Client: My target is a HicA family toxin from a type II toxin-antitoxin system of Chloroflexota: MPRRYRPREVIRVLESMGWLQVRQESSHVTLQLPDGRNPVTVSLSRREVPPGTLSRIIRQAGLTSREFHRQALEIL

My starting binder is this nanobody: QLQLVESGGGLVQAGGSMRLSCAASRNIRGFAVGWHRQAPGKQRELVAKIAYRITSYADSVKGRFTISRDNTKNTVYLQMNSLKVEDTAVYYCAAEDFRDGETYWGQGTQVTVSS

The two are predicted to dock like this:
Amino acid sequence: MPRRYRPREVIRVLESMGWLQVRQESSHVTLQLPDGRNPVTVSLSRREVPPGTLSRIIRQAGLTSREFHRQALEIL
Amino acid sequence: QLQLVESGGGLVQAGGSMRLSCAASRNIRGFAVGWHRQAPGKQRELVAKIAYRITSYADSVKGRFTISRDNTKNTVYLQMNSLKVEDTAVYYCAAEDFRDGETYWGQGTQVTVSS
Repeated sequence: MPRRYRPREVIRVLESMGWLQVRQESSHVTLQLPDGRNPVTVSLSRREVPPGTLSRIIRQAGLTSREFHRQALEIL
Repeated sequence: QLQLVESGGGLVQAGGSMRLSCAASRNIRGFAVGWHRQAPGKQRELVAKIAYRITSYADSVKGRFTISRDNTKNTVYLQMNSLKVEDTAVYYCAAEDFRDGETYWGQGTQVTVSS
């Protein structure tokens, strides 16, 4: 069964992969690569990130689901 | 506990090249690893960083320095080309563990670029 992630867990995985938090507006945290590419936004407002939302974040990051999940297992 | 040992520093003429190595005491797959440097009288500055497959560089070294990693050897490298006198500094390897937020530092290796 796919595990669910808290918003801060998603952020930590992205940071471990090189994303930088560049701003937060209310409950929305924006991250991007050092050169400004592949921006993604993670909402802190929910206890867990819905599966469809996680899929969108992973796609916008330019990652595969396998890459994201494997990194999550490594650092969470 | 993670121990980092830098090697490869020394004296080099301007225009020359040098490769630094940072050997980790265990697997660093979940770490972001960076090279920092500190010249006398200056603040320590991040020079290059590798996290997963993403690399980034300070503007002062772009095009001249390359960071790379070999996870099978638990080692991160800094290839420094076209060295300038202003690159003279102590170079430190640092590894950030995203699991606990701890940062681990090596002892540093001196790089001296003479003109």

How does it sit?

Consultant: Every structure and binding effect here is a computed prediction rather than a measurement. Numbering runs sequentially along each chain, not by an antibody scheme.

In the binder's CDR2 loop, Ala51 and Tyr52 rest on target Met17, Tyr52 and Arg53 engage target Glu67, and Ile54 and Ser56 meet target loops. In CDR3, Phe98 and Arg99 lie against the target's helices. In CDR1, Arg29 pairs with target Glu74, close to the like-charged target Arg70.

Client: Arg53 forms a salt bridge with target Glu67, Ile54 touches target Gly18 and Leu33, and Arg99 contacts target Arg12 and Ile75. I need something at least as good as the baseline, the best design so far. Does Arg53→Lys/Ile54→Ser/Arg99→Lys clear that bar?

Consultant: No, it is predicted to fall short. No reliable pose emerges, so contacts cannot say which substitution is responsible.

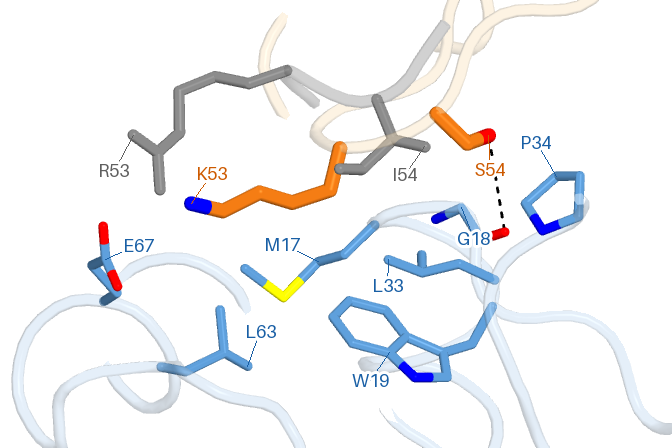
Ile54→Ser and Arg53→Lys, with old side chains gray, new ones orange, and target residues including Leu33 and Glu67 blue. Each close-up shows one of several predicted models, with close polar atoms joined by dashes; the text follows the consensus of the predictions, so the two can differ.

Client: Arg29→Gln/Ile54→His replaces the partners of target Glu74 and Leu33. Is that positive, negative or null for affinity?

Consultant: Negative, the prediction says. The variant's placement is uncertain, though neutral glutamine cannot keep a salt bridge, which may contribute.

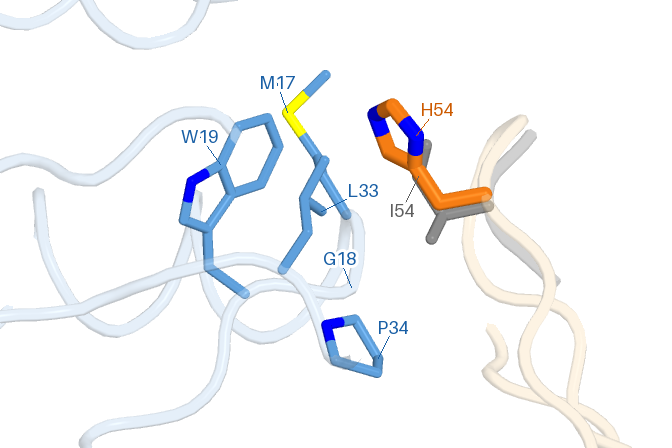
Ile54→His beside target Gly18, Leu33 and Pro34.

Client: Gly30 grazes target Glu74 and Ile75, while Ala51 and Tyr52 cover target Met17. Any binding benefit from Gly30→Trp/Ala51→His/Tyr52→Met?

Consultant: None. It is a predicted liability, without a dependable pose. Two small residues become bulky and the tyrosine hydroxyl disappears, so crowding or a lost hydrogen bond is plausible.

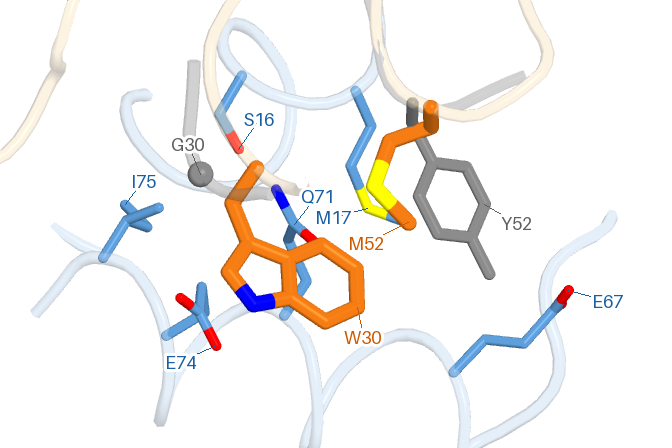
Gly30→Trp and Tyr52→Met laid onto the baseline pose, near target Met17, Glu67 and Glu74.

Client: Phe98 lies on target Glu15 and Ser16, and Arg29 pairs with target Glu74. After Arg29→Leu/Phe98→Tyr, does the binder attach better?

Consultant: No, it is expected to attach less well. Its position is unresolved, and either the missing charge or the added hydroxyl could matter.

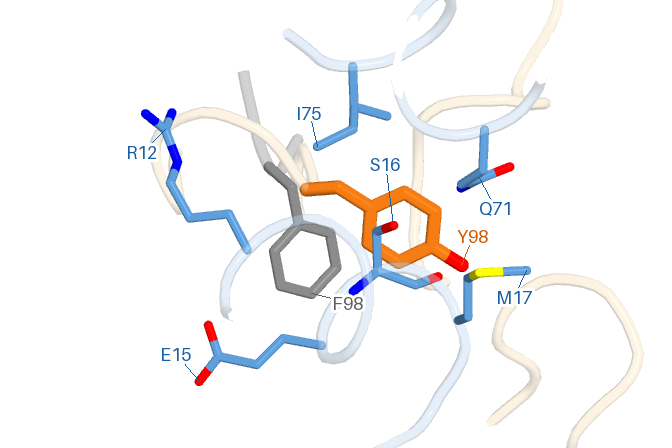
Phe98→Tyr laid onto the baseline pose, near target Arg12, Glu15 and Ser16.

Client: Tyr52 touches target Met17 and hydrogen-bonds to target Glu67, and Ile54 meets target Gly18 and Leu33. How does predicted affinity change with Tyr52→Ile/Ile54→Ser?

Consultant: Predicted affinity rises sharply, making this the baseline. Ile52 keeps target Met17, and Ser54 meets target Pro34. Arg53 gains a backbone-to-backbone hydrogen bond with target Met17 and settles against target Trp19 and Leu63. The smaller side chains may together let CDR2 reseat.

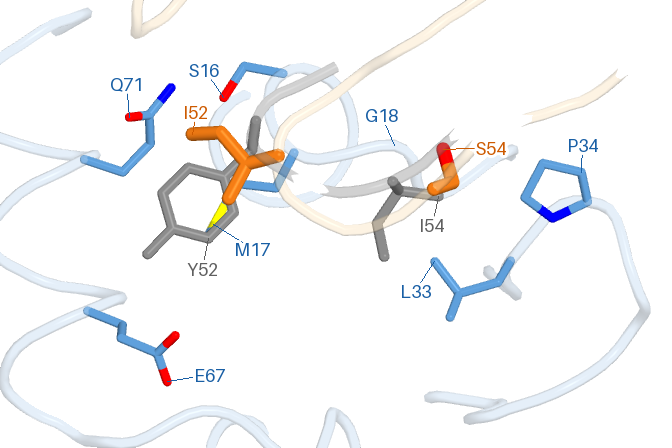
Tyr52→Ile and Ile54→Ser among target Met17, Pro34 and Glu67.

Client: Ile52 and Ser54 now touch target Met17 and Pro34, and Phe98 contacts target Arg12, Glu15, Ser16 and Ile75. Gain, loss or no change from Ile52→Tyr/Ser54→Phe/Phe98→Tyr?

Consultant: A predicted loss. Tyr52 regains target Glu67 and Phe54 reaches target Trp19, Leu33 and Leu63, but Arg53 gives up its new contacts. Tyr98 loses target Ile75 and the backbone hydrogen bond to target Arg12. Those losses may outweigh the added packing.

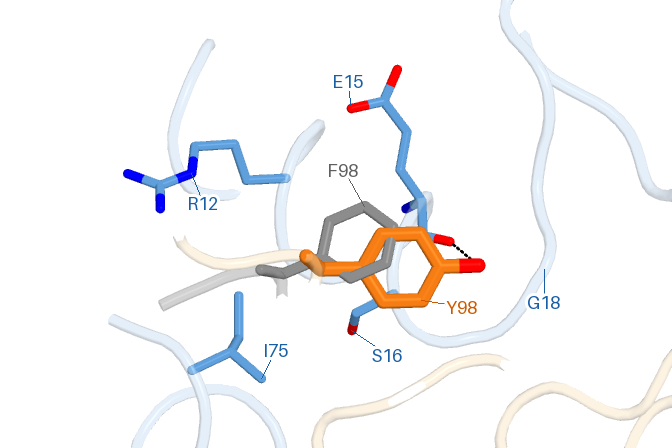
Phe98→Tyr with target Arg12, Glu15, Ser16 and Ile75.

Client: Ala51 only brushes target Ser16, Met17 and Gly18, Phe98 spans target Glu15 and Ile75, and Gly101 has no lasting contact. Does Ala51→Trp/Phe98→Gln/Gly101→Gln at least match the baseline?

Consultant: No, it is predicted to fall far short, with no trustworthy pose. Tryptophan may not fit at 51, and glutamine at 98 would give up aromatic packing.

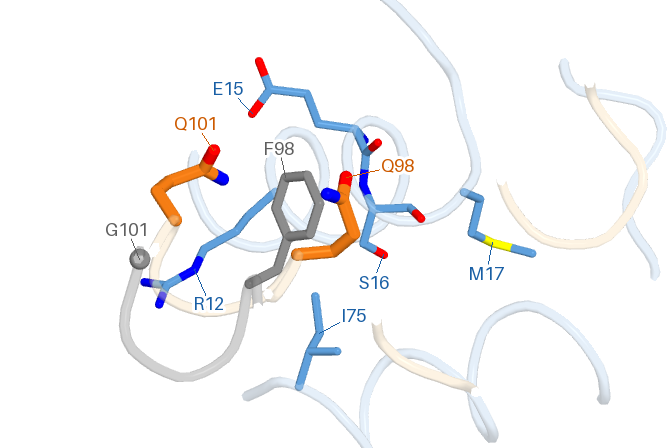
Phe98→Gln and Gly101→Gln laid onto the baseline pose, near target Arg12, Glu15 and Ile75.

Client: Ile52→Tyr/Ser54→Phe/Arg99→Lys changes the residues on target Met17, Pro34 and Ile75. Positive, negative or null?

Consultant: Positive for predicted affinity, and it becomes the baseline. Tyr52 hydrogen-bonds to target Glu67, and Phe54 nestles against target Trp19, Leu33 and Leu63, a hydrophobic patch that should suit its ring. Arg53 again loses its added contacts, while Lys99 keeps target Ile75 without the backbone bond to target Arg12. The earlier variant with this same CDR2 loses, so the difference lies in keeping Phe98, introducing Lys99, or both.

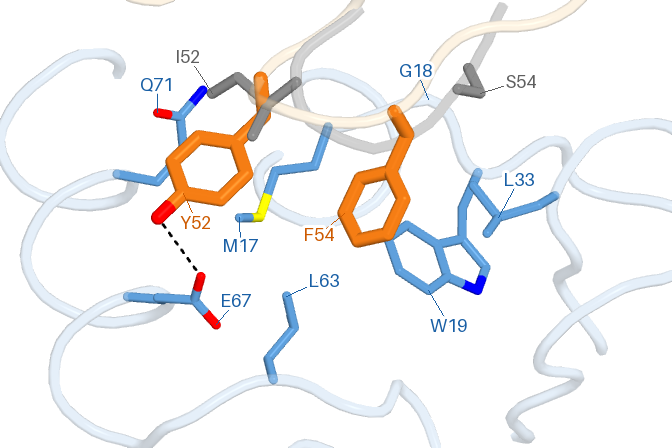
Ile52→Tyr and Ser54→Phe among target Trp19, Leu33, Leu63 and Glu67.

Client: Phe54 occupies that patch, Thr55 makes a backbone hydrogen bond to target Arg37, and Arg29 pairs with target Glu74. Any benefit from Arg29→His/Phe54→Tyr/Thr55→Tyr?

Consultant: None. It is a large predicted liability. No pose is convincing, so a hydroxyl disturbing the hydrophobic patch is just one possible cause.

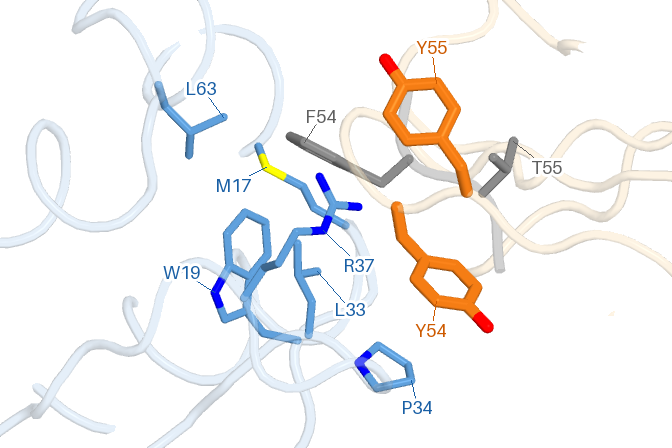
Phe54→Tyr and Thr55→Tyr near target Trp19, Leu33 and Arg37.

Client: With Arg29 on target Glu74 and Lys99 on target Ile75, does Arg29→Leu/Lys99→Arg make the binder attach better?

Consultant: No, its modelled attachment is much weaker. Leu29 still touches target Glu74 but cannot form the salt bridge. Arg99 merely skims target Arg12, and Phe98 loses its backbone bond to that residue. Both loops seem to loosen, though neither substitution is isolated.

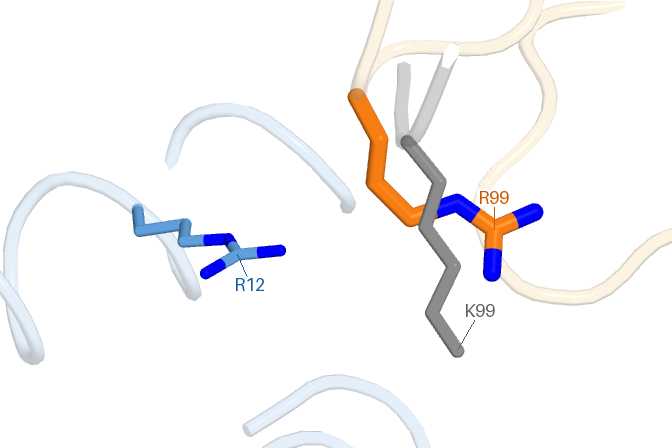
Lys99→Arg near target Arg12, with the baseline binder laid onto the variant's pose.

Client: Arg29→Phe/Phe98→Tyr alters the partner of target Glu74 and the ring on target Glu15, Ser16 and Ile75. What happens to predicted affinity?

Consultant: Predicted affinity falls steeply, and no clear pose explains why. Tyr98 again appears in a losing variant, but never as the sole substitution.

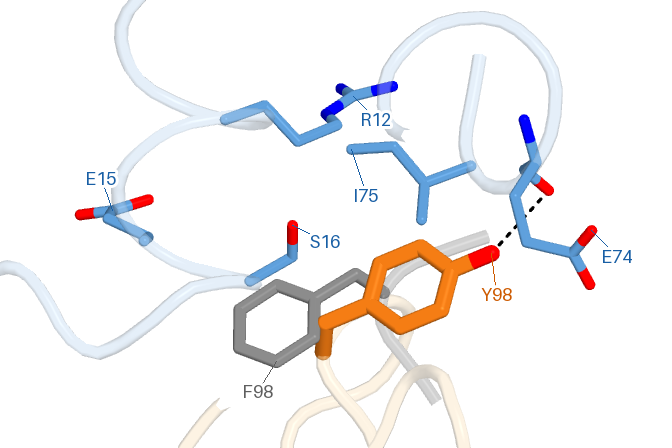
Phe98→Tyr beside target Glu15, Ser16 and Ile75.

Client: Arg29→Tyr/Lys99→Tyr puts rings where the binder touches target Glu74 and Ile75. Gain, loss or no change?

Consultant: A large computed loss, with the placement unresolved. Flexible, positive side chains may suit the area around target Glu74 better than neutral rings.

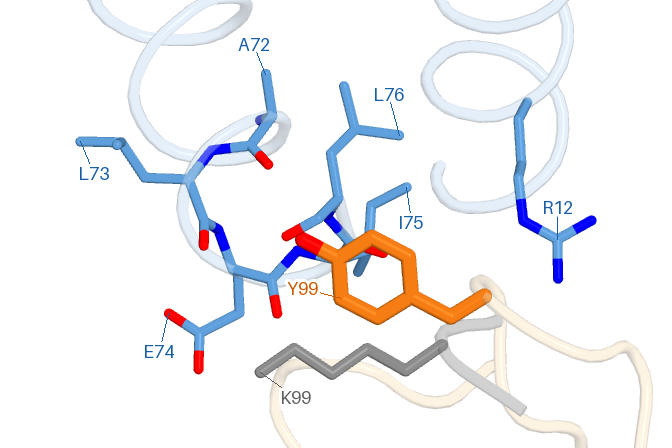
Lys99→Tyr laid onto the baseline pose, near target Glu74, Ile75 and Leu76.

Client: Neither Asp97 nor Glu102 touches the target consistently. Is Asp97→Ser/Glu102→Lys at least as good as the baseline?

Consultant: No, it is predicted to be far worse, and it has no settled pose. Direct contacts do not explain this. These acidic residues might support the shape or charge balance of CDR3.

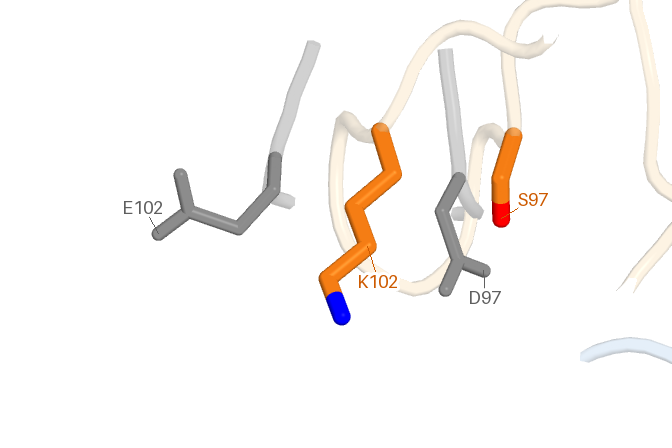
Asp97→Ser and Glu102→Lys, with no target residue close enough to draw.

Client: Arg29 and Lys99 meet target Glu74 and Ile75, while Asp100 has no stable target partner. How do you rate Arg29→Leu/Lys99→Arg/Asp100→Glu?

Consultant: Strongly negative for predicted affinity, with no reliable pose. The first two substitutions already lose heavily as a pair, so Glu100 need not be at fault.

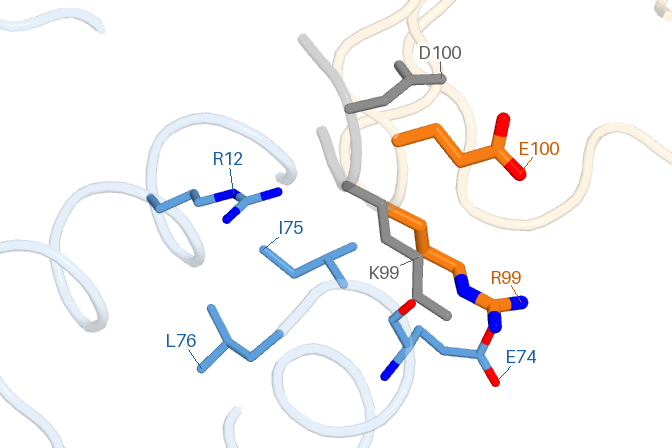
Lys99→Arg and Asp100→Glu near target Arg12 and Ile75.

Client: Arg29 pairs with target Glu74, Tyr52 covers target Met17 and Glu67, and Phe98 spans target Glu15 and Ile75. Any benefit from Arg29→Lys/Tyr52→Arg/Phe98→Leu?

Consultant: None, and the predicted penalty is large. The pose is uncertain, but removing two interface rings probably costs packing, even with the charge at 29 preserved.

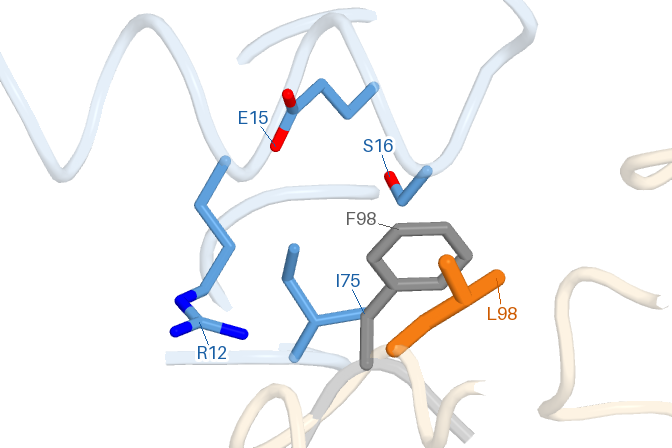
Phe98→Leu with target Arg12, Glu15, Ser16 and Ile75.

Client: Asp100 makes no regular target contact, and Gly101 just grazes target Arg12. After Asp100→Glu/Gly101→Gln, does the binder attach better?

Consultant: Yes, it is predicted to attach better, and both substitutions enter the baseline. Gln101 lies against target Arg12, while Glu100 still has no steady partner. Glutamine may supply contact surface that glycine lacks, although the two substitutions are not separated.

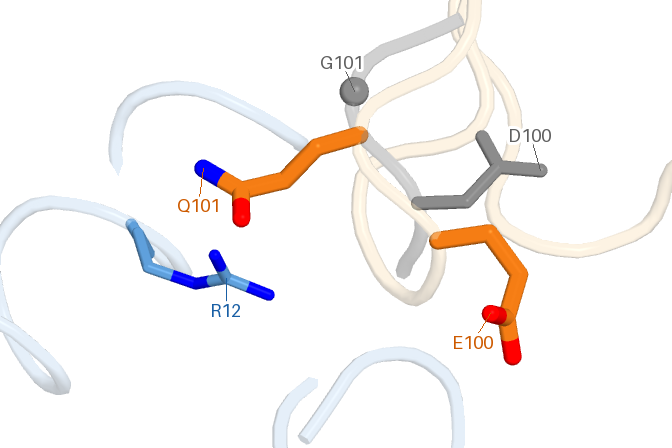
Asp100→Glu and Gly101→Gln beside target Arg12.

Client: Arg29 now leans on target Glu74, and Gly30 brushes target Ser16, Gln71, Glu74 and Ile75. Arg53 pairs with target Glu67 and hydrogen-bonds to the backbone of target Gly62. How does Arg29→Gly/Gly30→Asp/Arg53→Leu affect predicted affinity?

Consultant: Predicted affinity drops greatly, leaving no credible pose. Removing two positive charges and adding a negative one near target glutamates is a plausible cause.

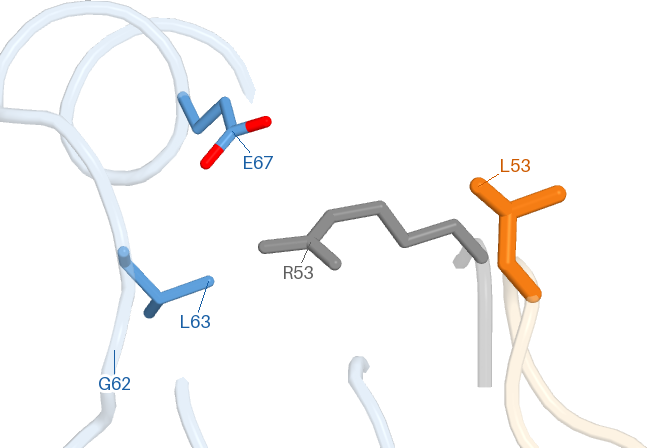
Arg53→Leu near target Gly62, Leu63 and Glu67.

Client: Which design is best overall?

Consultant: The one carrying Ile54→Phe/Arg99→Lys/Asp100→Glu/Gly101→Gln relative to the start: QLQLVESGGGLVQAGGSMRLSCAASRNIRGFAVGWHRQAPGKQRELVAKIAYRFTSYADSVKGRFTISRDNTKNTVYLQMNSLKVEDTAVYYCAAEDFKEQETYWGQGTQVTVSS

It is predicted to bind far better than the starting design, with a confidently modelled interface.

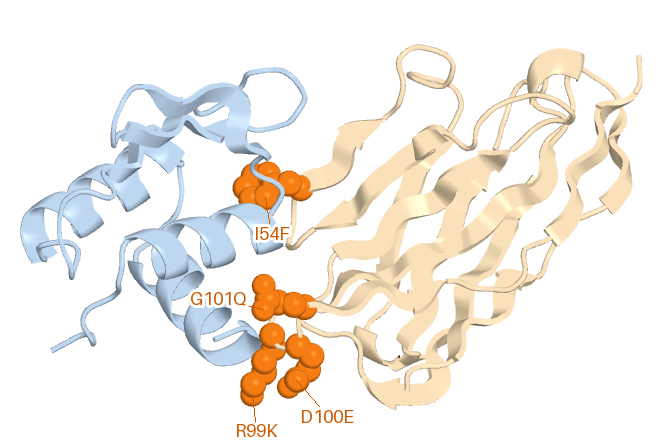
The whole final complex, with the target pale blue, the binder pale orange and side chains that differ from the start as orange spheres.

Client: What does this target want from a binder?

Consultant: The predictions favor aromatic packing flanked by long, positive side chains. In CDR2, that means Phe54 on target Trp19, Leu33 and Leu63, Tyr52 on target Met17 and Glu67, and Arg53 paired with that glutamate. Ile52 with Ser54 is an alternative that also outranks the start. In CDR3, they favor Phe98 on target Glu15, Ser16 and Ile75, with its backbone bond to target Arg12 intact. Beside it, Lys99 meets target Ile75, and Gln101, accompanied by Glu100, meets target Arg12. In CDR1, they favor keeping Arg29 by target Glu74.

They disfavor variants that replace Arg29, Arg53 or Phe98, enlarge Gly30 or Ala51, or remove the acids at 97 and 102. Every variant combines substitutions, so these preferences are firmer for the combinations than for any single position.